Mutants of a minibinder against a cyclophilin-like protein

The target was a cyclophilin-like domain-containing protein from Actinomycetes: MNNETPIRITVGGSSLNATLSNNPAARSLISQLPLSLDFSDFGGQEVSARPPKPLTMEGMPSGESAPEGTIGYYTPDHVIVLYYTDVPRFTGIVRLGRIQGDMSAFRGWSGSQSVTIERR

The starting design was a helical minibinder of 84 residues: SKKEEVRRYFKSFSNMAKASSIDKDLISAAEDAFEVYDGYDDPNDGAGDLAEALKILVKGSKGSTDPKTIRAVDFAENIAEILQ

A model of the two together, with the target as the first chain:
Amino acid sequence: MNNETPIRITVGGSSLNATLSNNPAARSLISQLPLSLDFSDFGGQEVSARPPKPLTMEGMPSGESAPEGTIGYYTPDHVIVLYYTDVPRFTGIVRLGRIQGDMSAFRGWSGSQSVTIERR
Amino acid sequence: SKKEEVRRYFKSFSNMAKASSIDKDLISAAEDAFEVYDGYDDPNDGAGDLAEALKILVKGSKGSTDPKTIRAVDFAENIAEILQ
């Protein structure tokens, strides 16, 4: 069943097509869109930002892997995460969706950047 | 495979560790041990040296409140578990 929600992610001068999956956490994020949040690099592997409301975790696995391009949620910090590296299964990661295309816009940040997430 | 799993966890460990407050010499020692481990075909060769380097790093980073250090230590512990 293909119930994915098309979204657009905008950062700097770049706009990327993405999709959100049909799971409880992703639907919780969709209910808060559109969002503009200040994302910051974390550990040279991902960029993250806290949504206005924590996402619903009922029915989500305790942990998942996050290949490059994954839109995820890291439960312990209550952050939406855009993974620009491959992260193996880690407790607290759940997948929300994926970004199509090159993740280079998310690499090499020295400070935070505004990222807009919206339905398309 | 065991080696592919160690490679994936070590990549995440290395990324996080380099951005953390972990002692650079401990990071370098772990990276050197991983390079040797990764160079063997047999997943048991070099595993002990890599596990020891990571154990020293975990011990030397105990008690840190830096979130990146805490996550890097967790990755290191996952690797040690795989190597057992």

The site on the target combined two neighbouring stretches, Asp41 to Glu46 and the loop from Asp86 to Phe90, with Tyr74 and Asp77. From helix 1 of the binder, Tyr9 lay against target Pro88 and hydrogen bonded to the backbone of Arg89, while Met16 and Ala19 met the target around Gly43. From helix 4, Pro67 and Lys68 rested on target Phe42, Asp74 and Phe75 touched target Phe90, and Arg71 formed salt bridges with target Glu46 and Asp77.

All structures and effects on binding described here are a model's predictions, plausible but never measured. Each mutant was made from the best design so far and compared with it, and every mutation refers to the binder.

Our model suggested that M16I greatly hindered recognition of the target. Met16 had lain across target Phe42, Gly43 and Gln45, with a hydrogen bond between its backbone and that of Gly43. The mutant could not be placed on the target with confidence. Isoleucine is shorter and branches next to the backbone, so it may have fitted this surface poorly in the starting design.

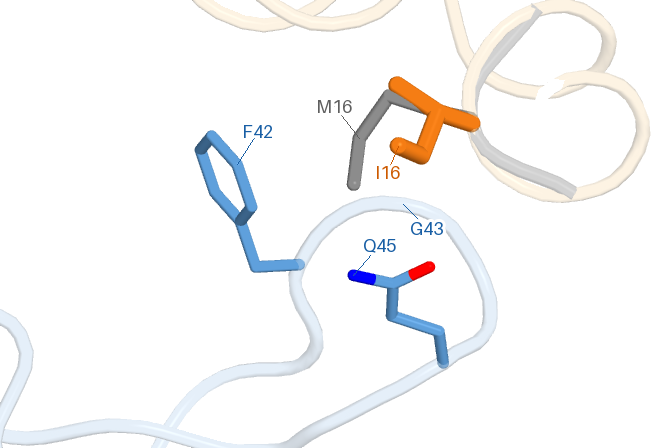
M16I laid onto the earlier design's pose, with the old side chain in gray, the new one in orange and target Phe42, Gly43 and Gln45 in blue. Dashes in these pictures mark polar contacts in a single prediction; the discussion ignores those that don't recur across predictions.

In terms of predicted binding, K68M made the binder far inferior to the starting design. Lys68 had leaned on the ring of target Phe42, and no reliable complex emerged with methionine. Since methionine could offer a similar nonpolar contact, the lost positive charge may have mattered near this acidic site, although Lys68 had shown no salt bridge to the target.

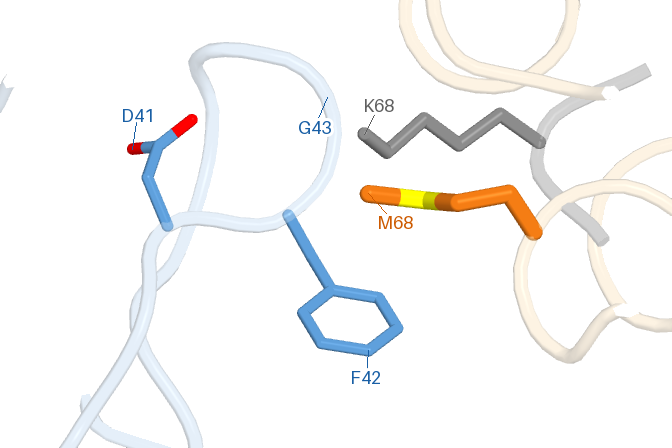
K68M beside target Asp41, Phe42 and Gly43.

Y9K+S12W+P67L appeared to impair modelled binding severely, and left the binder's position uncertain. Lysine removed the ring that had covered target Pro88, and leucine replaced the proline on target Phe42. Tryptophan added great bulk where Ser12 had only grazed target Gln45 and the loop from Asp86 to Pro88. Any of the three could have been responsible.

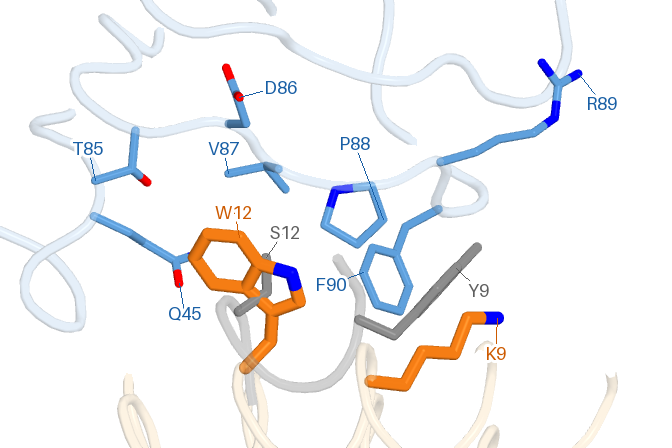
S12W and Y9K with target Gln45 and the stretch from Thr85 to Phe90.

The F75V mutant looked like a large step backward in the prediction. Phe75 had spanned target Val87 and Phe90, and with valine the model found no convincing arrangement. A small branched side chain probably could not reach across this hydrophobic patch as the ring had, and valine is also less comfortable in a helix.

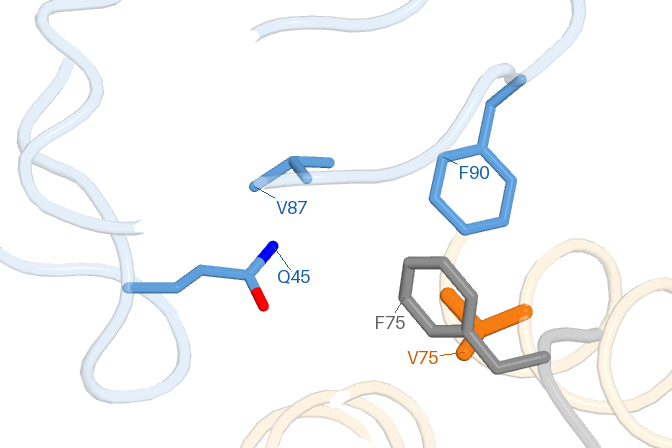
F75V near target Gln45, Val87 and Phe90.

The binder was next altered by R71L, and its predicted grip on the target was much loosened. Arg71 had done two jobs, lying against the rings of target Phe42, Tyr74 and Phe90 while pairing its charge with Glu46 and Asp77. Leucine has neither the reach nor the charge, which likely explains why no dependable binding mode remained.

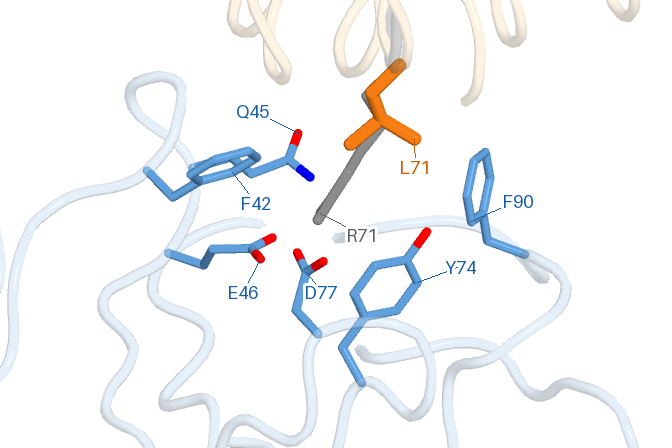
R71L laid onto the earlier design's pose, among target Phe42, Glu46, Tyr74, Asp77 and Phe90.

The model suggested that Y9Q+K68V+R71L strongly hindered recognition. The mutant gave up the tyrosine on target Pro88, the lysine on Phe42 and the arginine bridging Glu46 and Asp77, and it could not be positioned reliably. R71L had been very damaging alone, so this result said little about the other two mutations.

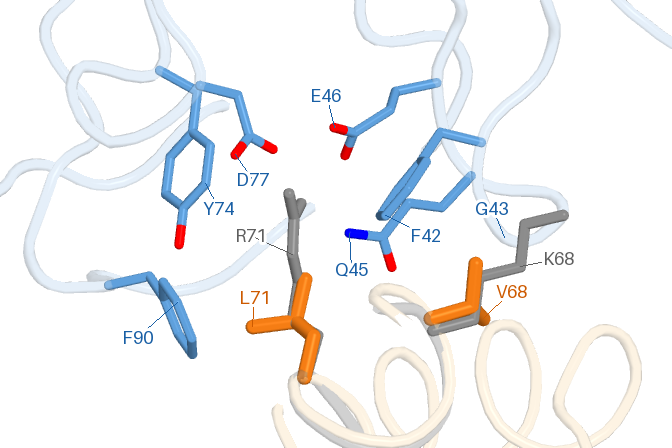
R71L and K68V laid onto the earlier design's pose, near target Phe42, Gly43, Glu46 and Asp77.

For computed binding, Y9F+P67V+R71K left the binder far inferior to the starting design, with no trustworthy complex. Two of these swaps would usually be called conservative. Yet phenylalanine lacks the hydroxyl that presumably bonded to the backbone of target Arg89, and lysine lacks the broad guanidinium group suited to engaging two carboxylates. Valine also replaced the proline on target Phe42, so the three effects could not be separated.

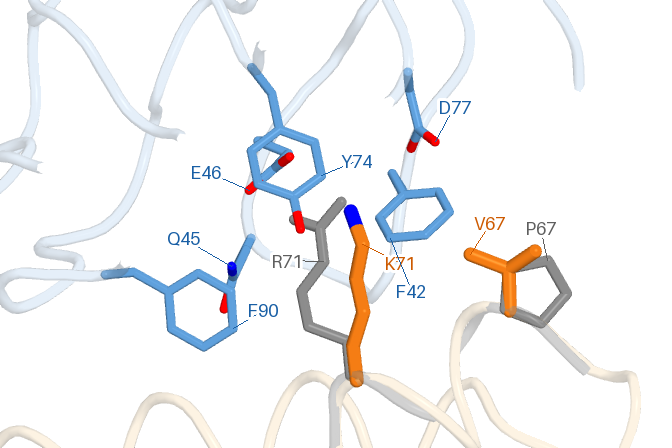
R71K and P67V laid onto the earlier design's pose, near target Phe42, Glu46, Tyr74 and Asp77.

R8A appeared to improve predicted binding greatly. Arg8, in helix 1, had only brushed target Pro88, whereas Ala8 settled against it. A methyl group suits the nonpolar ring of proline, and removing a long, charged side chain may have let the helix sit more snugly on the loop. This mutant became the best design so far, and R8A was carried forward.

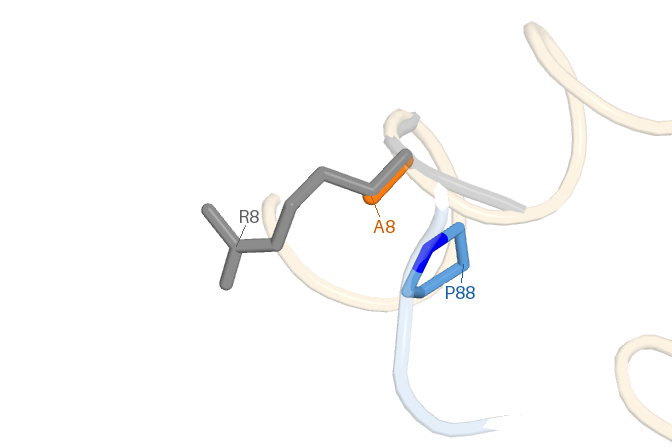
R8A beside target Pro88.

On that background, the Y9D+S12L+R71I mutant looked like a major setback in the model, which could not settle on a placement. Aspartate put a short, charged group where Tyr9 had covered target Pro88, and leucine enlarged a residue at the edge of the same loop. Isoleucine could not replace the salt bridges to target Glu46 and Asp77, a loss that may have sufficed by itself.

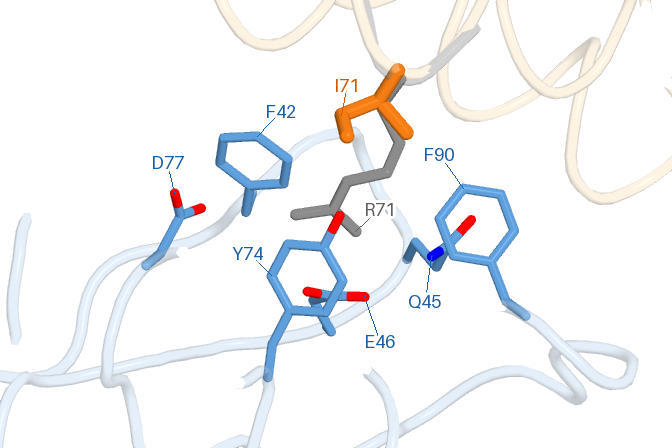
R71I laid onto the earlier design's pose, among target Phe42, Glu46, Tyr74, Asp77 and Phe90.

The binder was again altered by M16I, now with Ala8 present, and its modelled grip loosened sharply. This time the new contacts could be read. Ile16 still touched target Phe42 and Gln45 but no longer reached Gly43. Binder Ala19 also lost Gly43, and binder Phe75 lost target Val87, suggesting that one local change had shifted the seating of both helices.

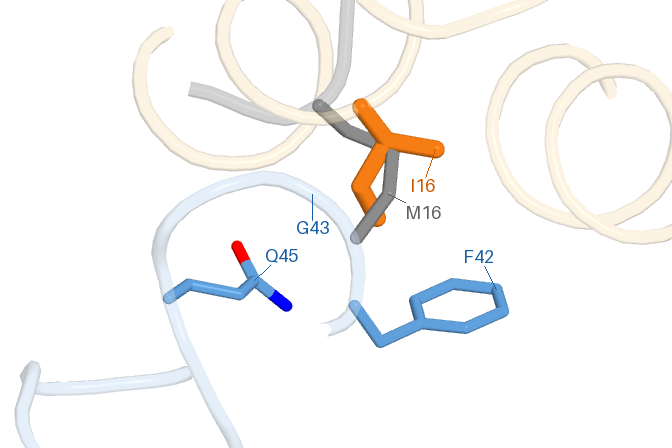
M16I with target Phe42, Gly43 and Gln45.

Our model suggested that N15Q+A19S+R71V badly hindered recognition. Asn15 had made only glancing contact with target Gly43, Gly44 and Thr85, and Ala19 had rested on Gly43. No credible complex was obtained. The loss of the Arg71 salt bridges was the likeliest cause, though the longer glutamine and more polar serine in helix 1 were not tested separately.

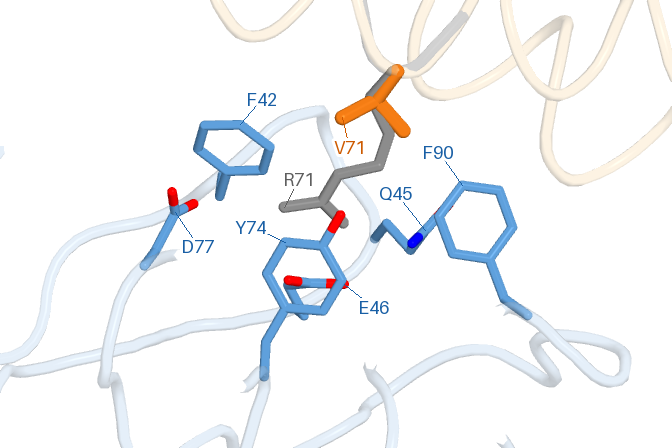
R71V laid onto the earlier design's pose, facing target Phe42, Glu46, Tyr74, Asp77 and Phe90.

In terms of expected binding, M16Q made the binder far inferior to the best design so far. Met16 had covered target Phe42, Gly43 and Gln45, and the mutant had no well-defined position. Glutamine is close to methionine in length and flexibility but ends in a polar amide, so this spot probably called for a nonpolar side chain.

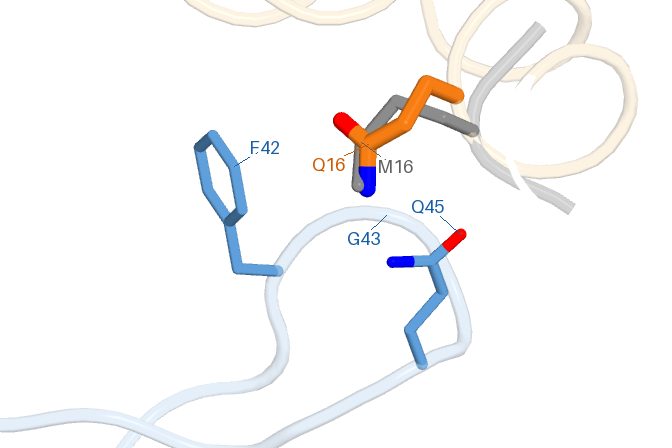
M16Q beside target Phe42, Gly43 and Gln45.

M16I+E77K+A80I appeared to improve predicted binding, and all three mutations were carried forward with R8A. As before, Ile16 touched target Phe42 and Gln45, and both it and binder Ala19 lost Gly43. Here, however, binder Ser12 gained a hydrogen bond to target Gln45, and binder Phe75 kept target Val87. Positions 77 and 80, in helix 4 of the binder, had no lasting contact with the target before or after. Since M16I alone had been very harmful, one or both companions evidently changed the outcome, perhaps through the binder's internal packing or overall charge. The contacts did not reveal how.

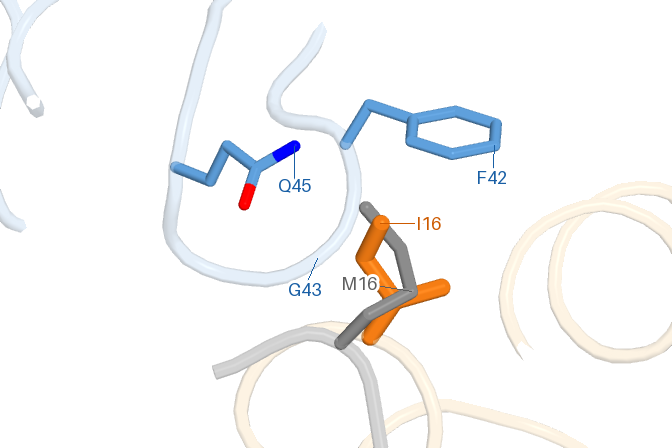
M16I next to target Phe42, Gly43 and Gln45.

The P67K mutant looked like an improvement in the prediction and became the best design so far. Pro67 had rested on target Phe42, while Lys67 reached target Asp77. A positive side chain near that carboxylate is plausibly favorable, although the modelled contact was one of packing and no salt bridge was seen.

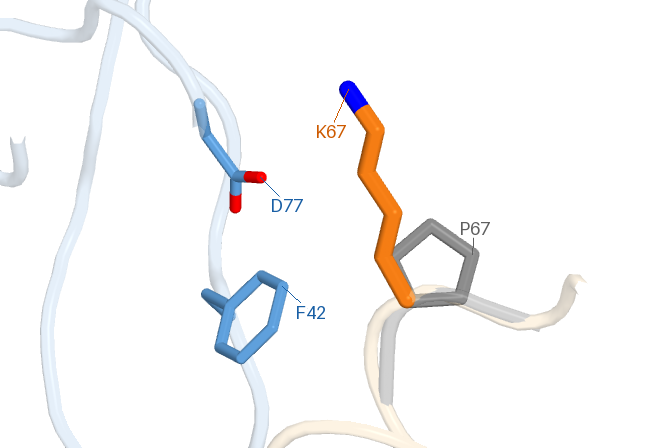
P67K with target Phe42 and Asp77.

The binder was then altered by Y9W+R71F+F75L, and its computed grip was greatly loosened. Tyr9 had engaged target Pro88 and Arg89, Arg71 had bridged target Glu46 and Asp77, and Phe75 by now lay on target Val87, Pro88 and Phe90. All three replacements were hydrophobic, yet the model could not place the mutant securely. Nonpolar surface apparently did not substitute for the original shapes and polar bonds.

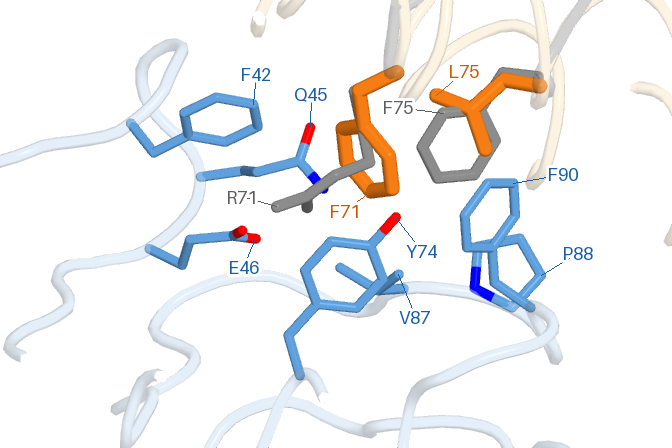
R71F and F75L among target Phe42, Glu46, Tyr74, Val87, Pro88 and Phe90.

Our model suggested that S12T hindered recognition, though less severely than the other setbacks. Ser12 had hydrogen bonded to target Gln45, whereas Thr12 merely pressed against it. Binder Asn15 gained a contact with Gln45, but binder Phe75 lost target Val87. The extra methyl group may have turned the hydroxyl away from its partner, and serine was retained.

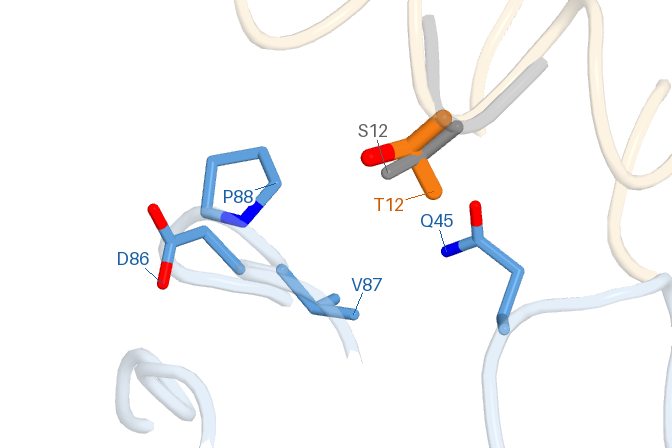
S12T near target Gln45, Asp86, Val87 and Pro88.

The best design overall carried R8A+M16I+P67K+E77K+A80I. It ranked far above the starting design, and its interface was predicted with confidence.

Its sequence was: SKKEEVRAYFKSFSNIAKASSIDKDLISAAEDAFEVYDGYDDPNDGAGDLAEALKILVKGSKGSTDKKTIRAVDFAKNIIEILQ

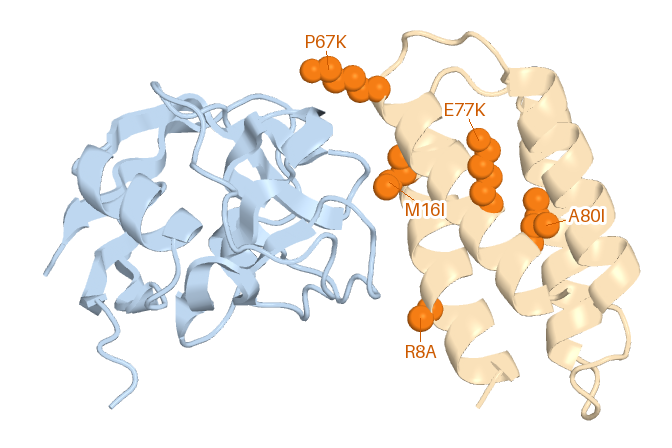
The final complex, with the target in pale blue, the binder in pale orange and the side chains that differ from the start as orange spheres.

Taken together, the predictions favored an arginine at binder position 71, lying against target Phe42, Tyr74 and Phe90 and bridging Glu46 and Asp77. Every mutant that replaced it fared far worse, although only leucine was tested alone. Elsewhere on helix 4 they favored phenylalanine at 75 for the target's Val87, Pro88 and Phe90 patch, lysine at 68 on target Phe42 and lysine at 67 by target Asp77. Binder Asp74 also touched target Phe90 but was never varied.

On helix 1, the predictions favored a small alanine at 8 against target Pro88 and a serine at 12 to hydrogen bond with target Gln45. Tyrosine at 9 supplied both a ring and a hydrogen bond, though it was changed only alongside other residues. Position 16 suited a nonpolar side chain, either methionine or, when accompanied by E77K+A80I, isoleucine. The changes to avoid, according to the model, were removing the positive side chains at 68 or 71, shrinking Phe75, making position 16 polar and adding bulk at position 12.